Designing a minibinder against bacterial ribosomal protein L13

An arginine on a loop of bacterial 50S ribosomal protein L13 marked the binding site, its positively charged side chain surrounded by acidic residues of a 75-residue minibinder. All structures and outcomes described here were computed from predicted models of the interface, and none was measured.

Target sequence: MTEKRTHIVDAGGKRLGRVASQVAYVLLGKDRTDFSKNTVSNVSVVVENVNDLNISEKKRATKIYDRYSGFHGGRKEESLGELIAKKGVSEALKKAVYNMLPANRLRKNRMKNLIIK

Starting binder sequence: SLEELDAIMDSMEAQLKIDFSILDDLAAADPDSDEARAMRDRIQEIFDKLEPIENIYNAMEEAAEASGEGGHHHH

Predicted starting complex, target first:
Amino acid sequence: MTEKRTHIVDAGGKRLGRVASQVAYVLLGKDRTDFSKNTVSNVSVVVENVNDLNISEKKRATKIYDRYSGFHGGRKEESLGELIAKKGVSEALKKAVYNMLPANRLRKNRMKNLIIK
Amino acid sequence: SLEELDAIMDSMEAQLKIDFSILDDLAAADPDSDEARAMRDRIQEIFDKLEPIENIYNAMEEAAEASGEGGHHHH
Repeated sequence: MTEKRTHIVDAGGKRLGRVASQVAYVLLGKDRTDFSKNTVSNVSVVVENVNDLNISEKKRATKIYDRYSGFHGGRKEESLGELIAKKGVSEALKKAVYNMLPANRLRKNRMKNLIIK
Repeated sequence: SLEELDAIMDSMEAQLKIDFSILDDLAAADPDSDEARAMRDRIQEIFDKLEPIENIYNAMEEAAEASGEGGHHHH
């Protein structure tokens, strides 16, 4: 059994969407000729400097996530800015990557290979 | 302008998603094909090209933040 490969992504000064795309690309193994849609790639993706991601004030205000709908009490929607304030930039990156991975039985396991520092 | 750079980078990120889908199709047929390799190179090129644009955007945003005290309008 070969050791799991490590891919490091420096998030410093980069856009959230580009980093998420890069992470998803590597998590899926698409950057390699031996990738398979039906298996979790033997890779760890380590994202460094996540708190230095460039997320504009405009994007923090305009990107909206649905929290639970049809309910009472305050907003049923959460902005990217609110998500970051509540759960941190790391959670915002995880959510972006999760939404870029295919919605299949492997997605949660692929997310286990994402390490955010 | 910041708006123009933001739109360019959004377009490049959208192109990445399209190219990911194309690569999926190419690799399903033959993961080692010249076509799949060329698509991987194109995807890497897009990532590489984003970095200098991001650097320019960040520098302009920092400059605008430093001068925003004067009440200059944006439009």

That arginine, target Arg15, formed salt bridges with Asp6, Asp10 and Glu13 on the binder's first helix. The second helix ran past target Arg18, and binder Phe20 and Phe47 both lay against target Ser21 and Tyr25. Each mutant was made from, and compared with, the parent sequence, meaning the best design found up to that point.

1. The substitution p.Glu61Leu weakened predicted binding. Glu61, on the binder's second helix, had only grazed target Asn54, and leucine made no lasting contact with the target. So faint a contact explained little, although a hydrocarbon side chain may have been ill suited to this polar edge of the site. The parent sequence was kept.

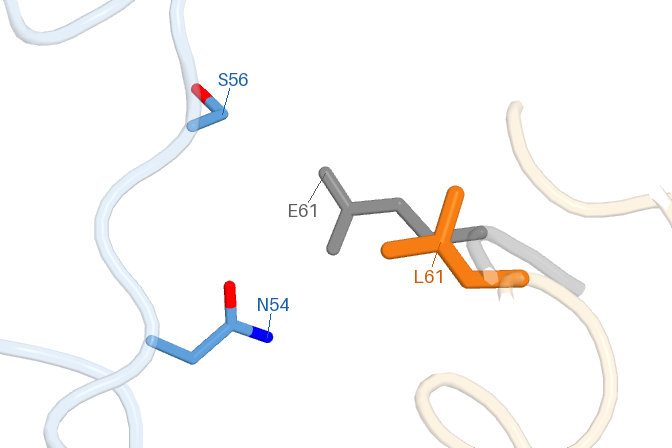
Binder p.Glu61Leu near target Asn54 and Ser56, with the old side chain in gray, the new one in orange and target residues in blue. Here and below, any dashes link polar atoms that lie close in one sampled model; the text goes by what most predictions agree on, which may be fewer bonds.

2. Predicted binding was weaker with p.Asp10Gln. On the first helix, Asp10 had formed a salt bridge with target Arg15, whereas glutamine scarcely reached it. An amide can form hydrogen bonds but cannot balance a positive charge, which probably accounted for the loss. Asp10 was retained.

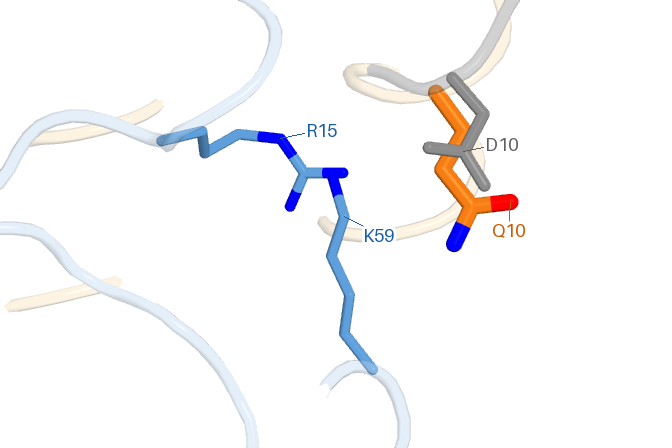
Binder p.Asp10Gln with target Arg15 and Lys59.

3. The p.Leu16Asn mutant had much weaker predicted binding and could not be placed on the target with confidence. Leu16, on the first helix, had only brushed target Ser21, too little to explain so large an effect. The leucine may instead have helped hold the binder's helices together, a role that a small polar residue would fill poorly. The mutant was discarded.

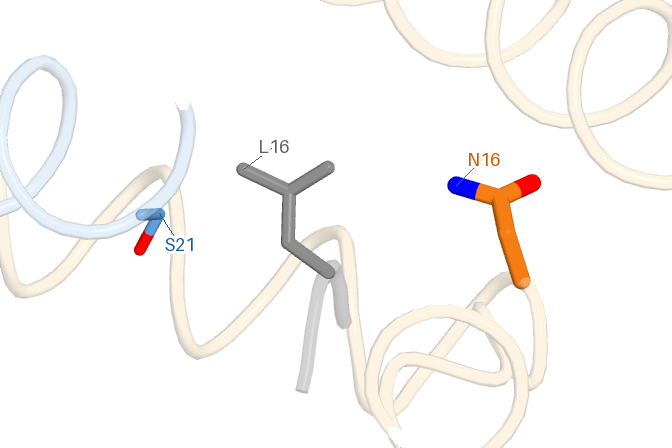
Binder p.Leu16Asn, laid onto the earlier design's pose, near target Ser21.

4. With p.Leu50Ser, predicted binding became weaker. Serine still lay against target Arg18, as leucine had from this position on the second helix, but binder Glu13 lost its own packing against that arginine. The smaller side chain presumably gave less support to the long stem of Arg18. Leucine stayed in place.

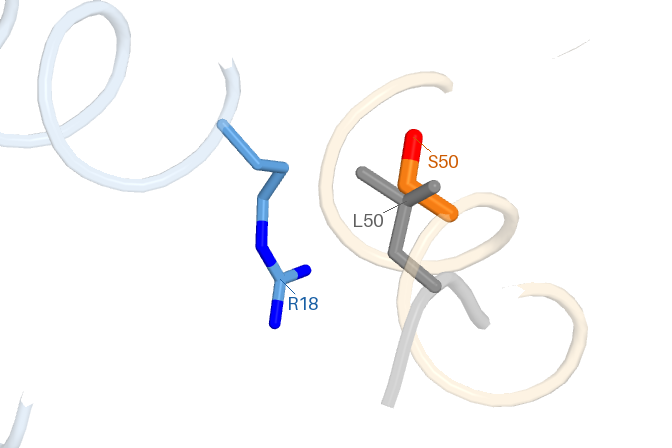
Binder p.Leu50Ser beside target Arg18.

5. The double mutant p.Asp10Gln/p.Glu61Ile was predicted to bind more weakly. Gln10 again gave up the salt bridge to target Arg15, and Ile61 lost the faint contact with target Asn54. Binder Arg40 gained packing against target Arg32, but binder Glu13 no longer rested on target Gly17, nor binder Glu54 on Arg15 and Arg18. Since p.Asp10Gln had been unfavorable alone, no separate cost could be assigned to the isoleucine. Neither substitution was kept.

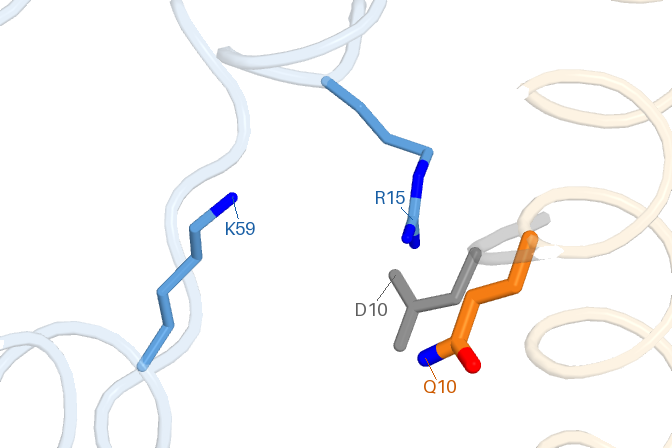
The p.Asp10Gln substitution of the double mutant, with target Arg15 and Lys59.

6. Predicted binding was far weaker after p.Phe47Glu, and no reliable pose emerged. From the second helix, Phe47 had covered target Ser21, Gln22 and Tyr25, while its backbone formed a hydrogen bond with target Arg18. Glutamate removed the broad aromatic surface and put a charge where shedding water would probably be costly. The basic residues nearby evidently did not make an acid welcome here, and Phe47 remained.

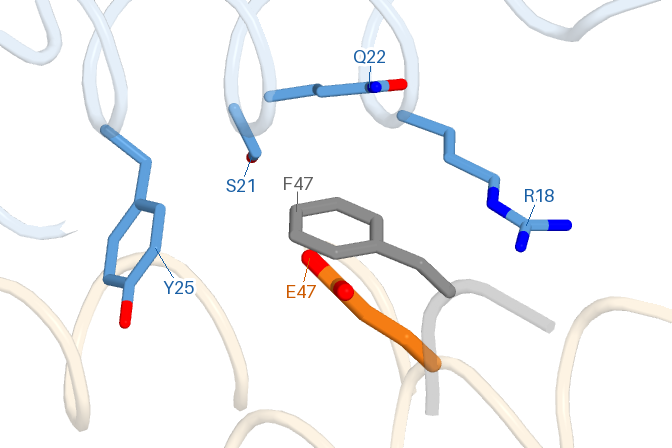
Binder p.Phe47Glu with target Arg18, Ser21, Gln22 and Tyr25.

7. The substitution p.Glu61Asp left predicted binding essentially unchanged. The shorter acid lost the glancing contact with target Asn54, just as leucine had, yet without the penalty. This suggested that charge or polarity mattered more at this position than the contact itself. With nothing gained, the parent sequence stood.

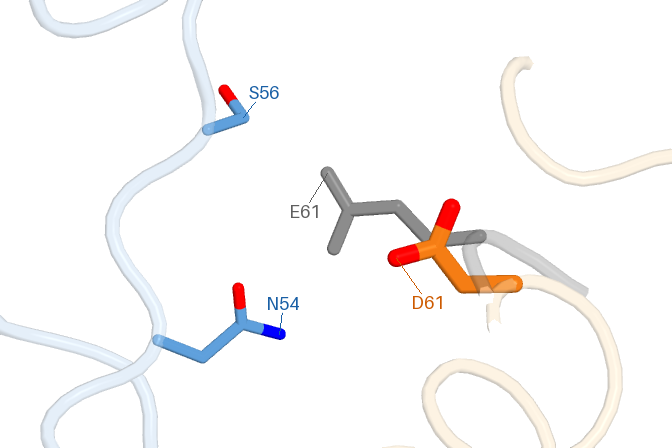
Binder p.Glu61Asp near target Asn54 and Ser56.

8. Weaker predicted binding followed p.Leu16Phe. The ring packed against target Ser21 and Met100, reaching further than leucine had. However, binder Phe20 exchanged its contact with Ser21 for target Leu28 and Lys30, and binder Arg40 lost its packing on target Asp31. Taken with the asparagine mutant, this suggested that position 16 needed a hydrophobic residue small enough to leave its neighbors undisturbed. Leu16 was kept.

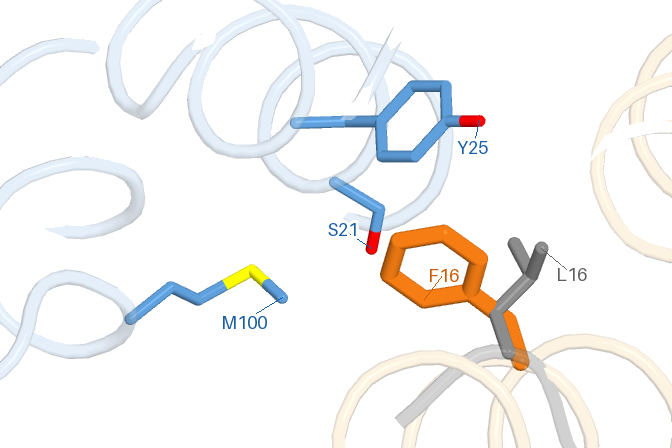
Binder p.Leu16Phe with target Ser21, Tyr25 and Met100.

9. The p.Glu54Ala substitution made predicted binding much weaker and left the binder's placement uncertain. Glu54, on the second helix, had packed against target Lys14, Arg15 and Arg18, accepted a hydrogen bond from the Arg15 backbone and formed a salt bridge with Arg18. Alanine had neither the reach nor the charge for these interactions, so an anchor was probably lost. The glutamate was retained.

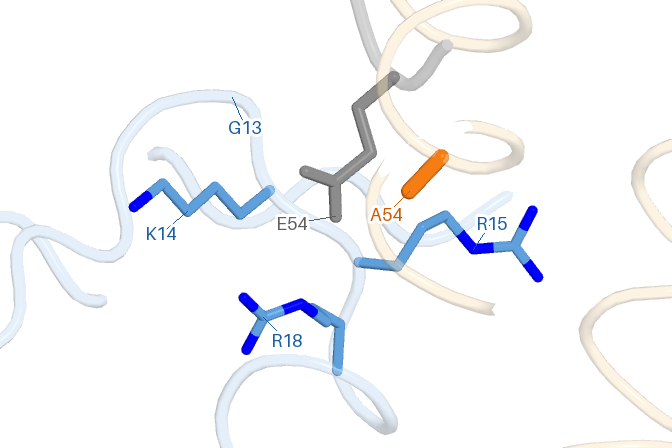
Binder p.Glu54Ala with target Gly13, Lys14, Arg15 and Arg18.

10. For p.Asp24His/p.Pro31Ser, predicted binding was weaker. On the first helix, His24 traded a salt bridge with target Lys30 for packing against Lys30 and Pro102. In the binder's loop, where proline had just skimmed target Thr33, Ser31 formed a hydrogen bond to that residue's backbone and packed against target Phe35. Elsewhere, binder Lys17 and Phe20 gained packing while Glu13 and Arg40 lost some. Losing the charge or the rigid proline could have outweighed the gains, but the effects were inseparable, and both substitutions were dropped.

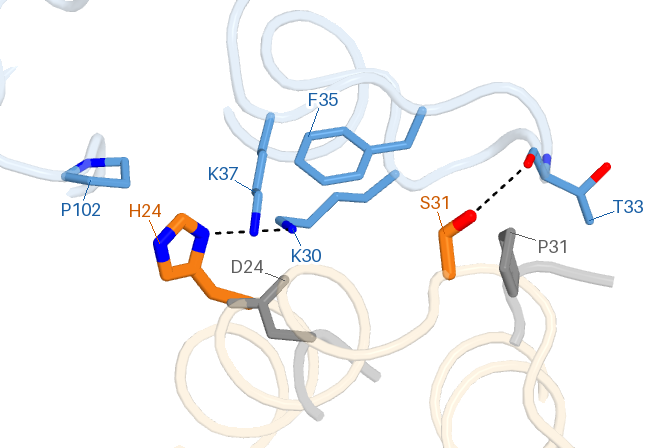
Binder p.Asp24His/p.Pro31Ser with target Lys30, Thr33, Phe35 and Pro102.

11. The conservative substitution p.Asp6Glu gave weaker predicted binding. Asp6, early in the first helix, had formed a salt bridge with target Arg15, but glutamate made only marginal contact. The charge was the same, so the extra methylene group probably carried the carboxylate out of position. Aspartate was kept.

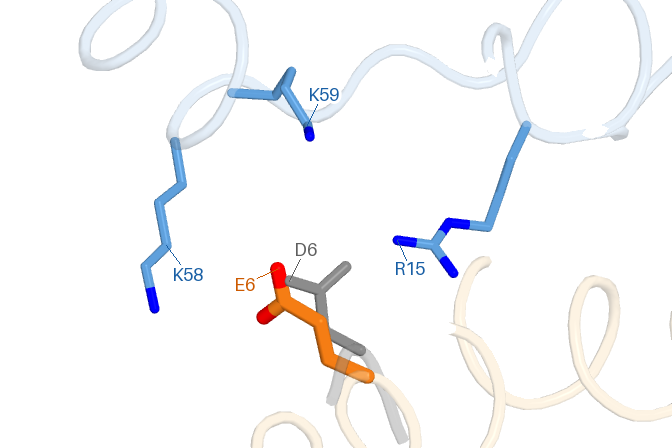
Binder p.Asp6Glu with target Arg15, Lys58 and Lys59.

12. Predicted binding was much stronger with p.Leu50Tyr. Leucine had packed only against target Arg18, whereas tyrosine lay against both Arg15 and Arg18 and formed a hydrogen bond with Arg15. An aromatic ring with a polar tip suits arginine, and the order of serine, leucine and tyrosine suggested that reach mattered here. The wider interface also shifted: binder Glu3 and Asp6 gained salt bridges to target Lys58 and Lys59, respectively, and binder Lys17 bonded to the backbone of target Asn99. Binder Glu13 lost its packing on Arg18, and binder Arg40 its hydrogen bonds to the backbone of target Lys30 and Arg32. This mutant became the parent sequence.

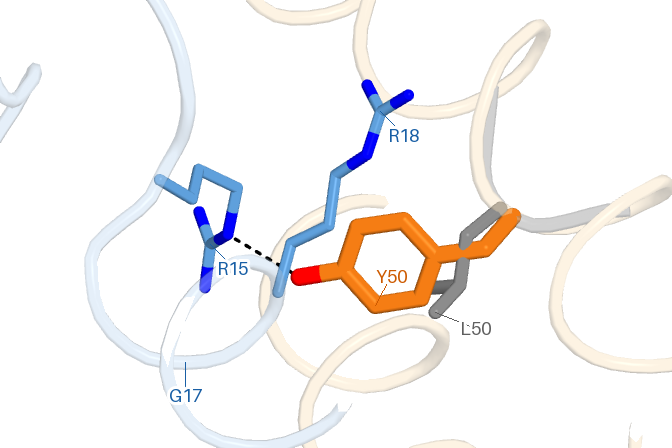
Binder p.Leu50Tyr, with the old binder laid onto the new pose, beside target Arg15, Gly17 and Arg18.

13. The substitution p.Ser21Gln strengthened predicted binding. Both side chains, on the binder's first helix, packed against target Pro102, so the local contact did not explain the gain. Further away, binder Arg40 formed hydrogen bonds to the backbone of target Gly29 and Lys30 and packed against Arg32, while binder Lys17 lost its packing on target Asn99. Glutamine favors helices more than serine does and may have steadied the binder. It joined Tyr50 in the parent sequence.

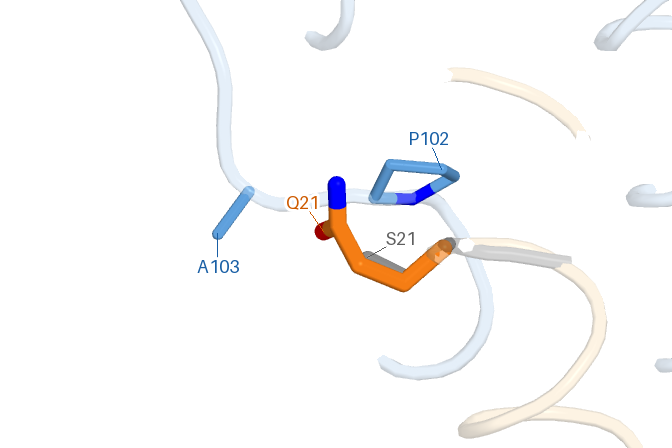
Binder p.Ser21Gln near target Pro102 and Ala103.

14. The double mutant p.Glu3Asp/p.Gln44Glu showed no appreciable change in predicted binding. Asp3 preserved the salt bridge to target Lys58. On the second helix, where Gln44 had lacked a consistent partner, Glu44 packed against target Tyr25 and formed a hydrogen bond with it. Binder Asn58, however, lost its hydrogen bond to the backbone of target Gly13. Gains and losses may have canceled, and neither substitution was adopted.

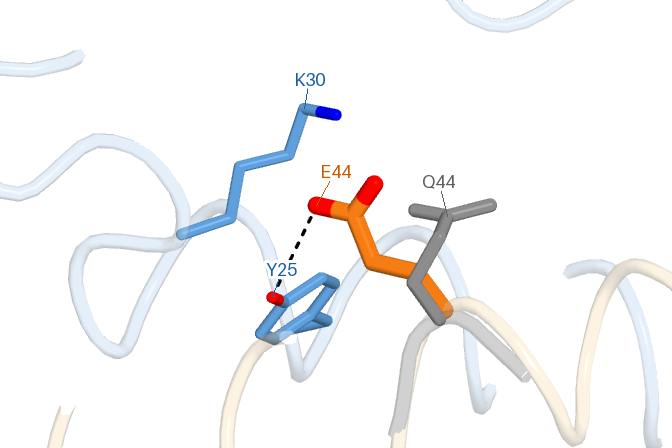
The p.Gln44Glu substitution of the double mutant, with target Tyr25 and Lys30.

15. Stronger predicted binding came with p.Ser11Gly/p.Glu69Leu. Neither position 11, in the first helix, nor position 69, in the loop near the binder's C terminus, had a persistent target contact before or after. The contacts therefore offered no explanation, and neither substitution could be credited alone. Both entered the parent sequence.

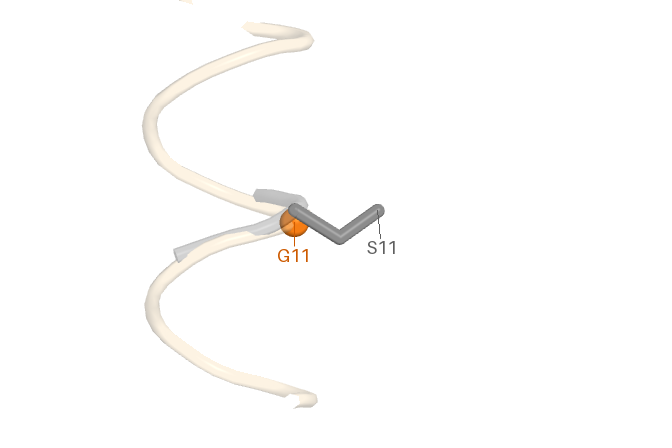
Binder p.Ser11Gly, with no target residue close enough to be drawn.

16. With p.Met9Gln, predicted binding was much weaker. Met9, on the first helix, had packed against target Arg15, and glutamine kept that contact and added a hydrogen bond. Yet binder Asp10 and Glu13 lost their salt bridges to Arg15, and Asp6 lost its backbone hydrogen bond to it. Added packing by binder Glu54 did not compensate. Methionine had probably held the arginine among its acidic partners without competing for it, and was retained.

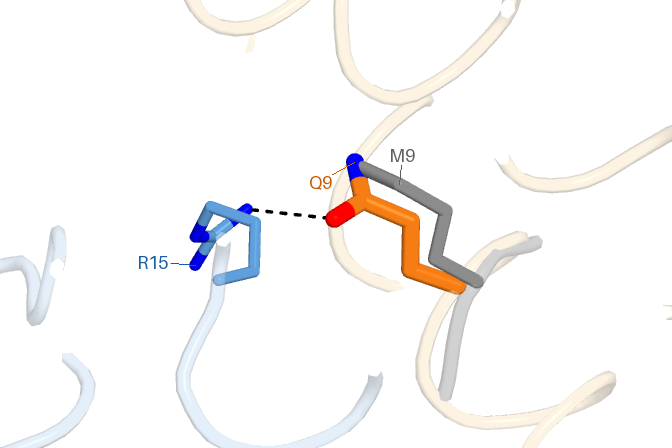
Binder p.Met9Gln beside target Arg15.

17. The combination p.Asp24Glu/p.Gln44Glu weakened predicted binding. By this stage Asp24 packed against target Leu28 and Pro102, formed a hydrogen bond with Asn104 and made a salt bridge with Arg110, and Glu24 preserved all of these. Glu44 again engaged target Tyr25, replacing a slight contact with Lys30. However, binder Gln21 lost its packing on Pro102, as did binder Pro31 on target Arg32. The longer acid at position 24 may have displaced the binder, but it was never tested alone. The parent sequence was unchanged.

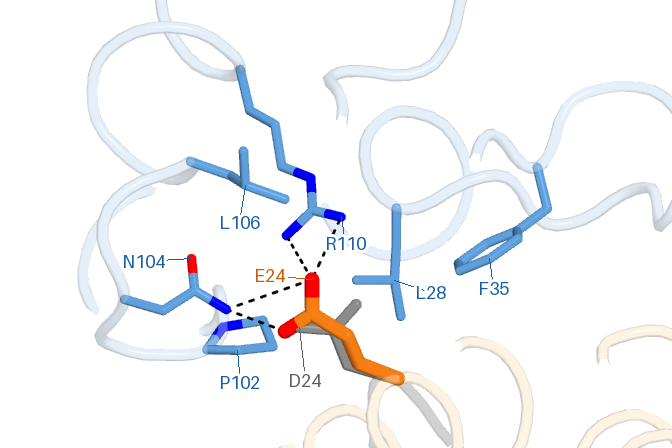
The p.Asp24Glu substitution of the double mutant, with target Leu28, Pro102, Asn104 and Arg110.

18. The p.Asn58Gly mutant was predicted to bind far more weakly. From the second helix, Asn58 had formed hydrogen bonds with target Asn54 and the backbone of target Gly13, both of which glycine lost. Distant contacts also disappeared, between binder Leu23 and target Leu28 and from binder Pro31 and Asp32 to target Arg32. Removing the amide, and perhaps loosening the helix, apparently unsettled the whole pose. Asn58 stayed.

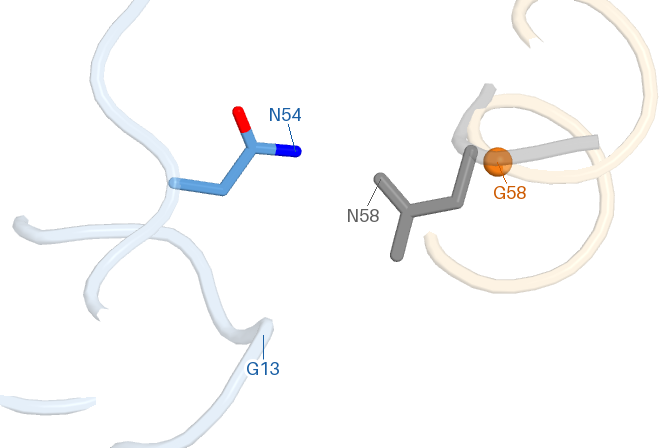
Binder p.Asn58Gly with target Gly13 and Asn54.

19. Predicted binding became much weaker with p.Pro31Gln. Proline had packed against target Arg32 and Phe35, with a hydrogen bond from its backbone to Arg32, whereas glutamine only skirted target Asp34 and Phe35. Binder Leu23 also lost target Leu28, and binder Arg40 lost its bond to the Gly29 backbone. The rigid proline had probably shaped the binder's loop to fit, a reading consistent with the earlier mutant containing Ser31. Proline was kept.

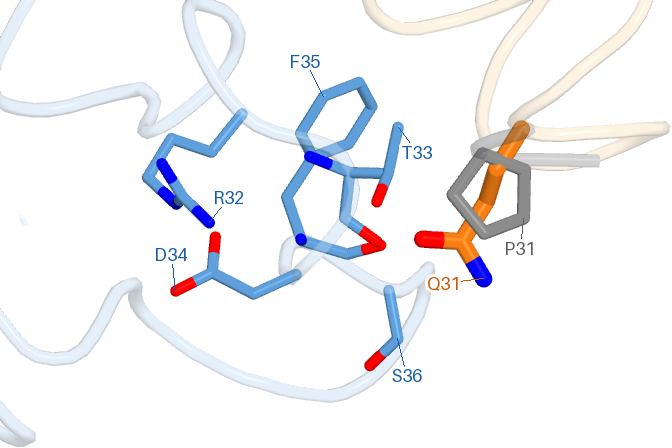
Binder p.Pro31Gln with target Arg32, Asp34 and Phe35.

The best design overall was mutant 15, which carried p.Ser11Gly/p.Ser21Gln/p.Leu50Tyr/p.Glu69Leu relative to the start. Its interface was modelled with confidence, and its predicted binding was much stronger than that of the starting binder.

Final binder sequence: SLEELDAIMDGMEAQLKIDFQILDDLAAADPDSDEARAMRDRIQEIFDKYEPIENIYNAMEEAAEASGLGGHHHH

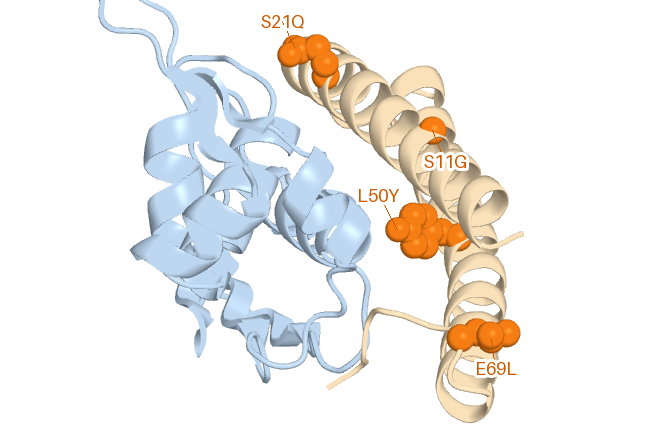
The whole final complex, with the target in pale blue, the binder in pale orange and the side chains that differ from the start as orange spheres.

The predictions favored a binder that surrounded target Arg15 and Arg18 with well-placed acids and packing surfaces. On the binder, this meant aspartates at positions 6 and 10, glutamates at 13 and 54, a nonpolar methionine at 9 and, above all, a tyrosine at 50 that reached both arginines. Binder Phe47 and Phe20 supplied aromatic cover for the surface around target Tyr25. At one end of the site, the amide of binder Asn58 bonded to target Gly13 and Asn54, with an acid preferred nearby at binder position 61. At the other, binder Pro31 fitted against target Arg32 and Phe35, and binder Asp24 paired with target Arg110. Leucine was preferred at binder position 16 and glutamine at 21, perhaps for their effects on the binder's own structure.

The predictions disfavored removing or lengthening the tested acids around Arg15, placing a charge at binder position 47, shrinking residues 50, 54 or 58, and replacing the loop proline. They also warned against adding a hydrogen bond or a larger ring at the expense of neighboring interactions, as at binder positions 9 and 16.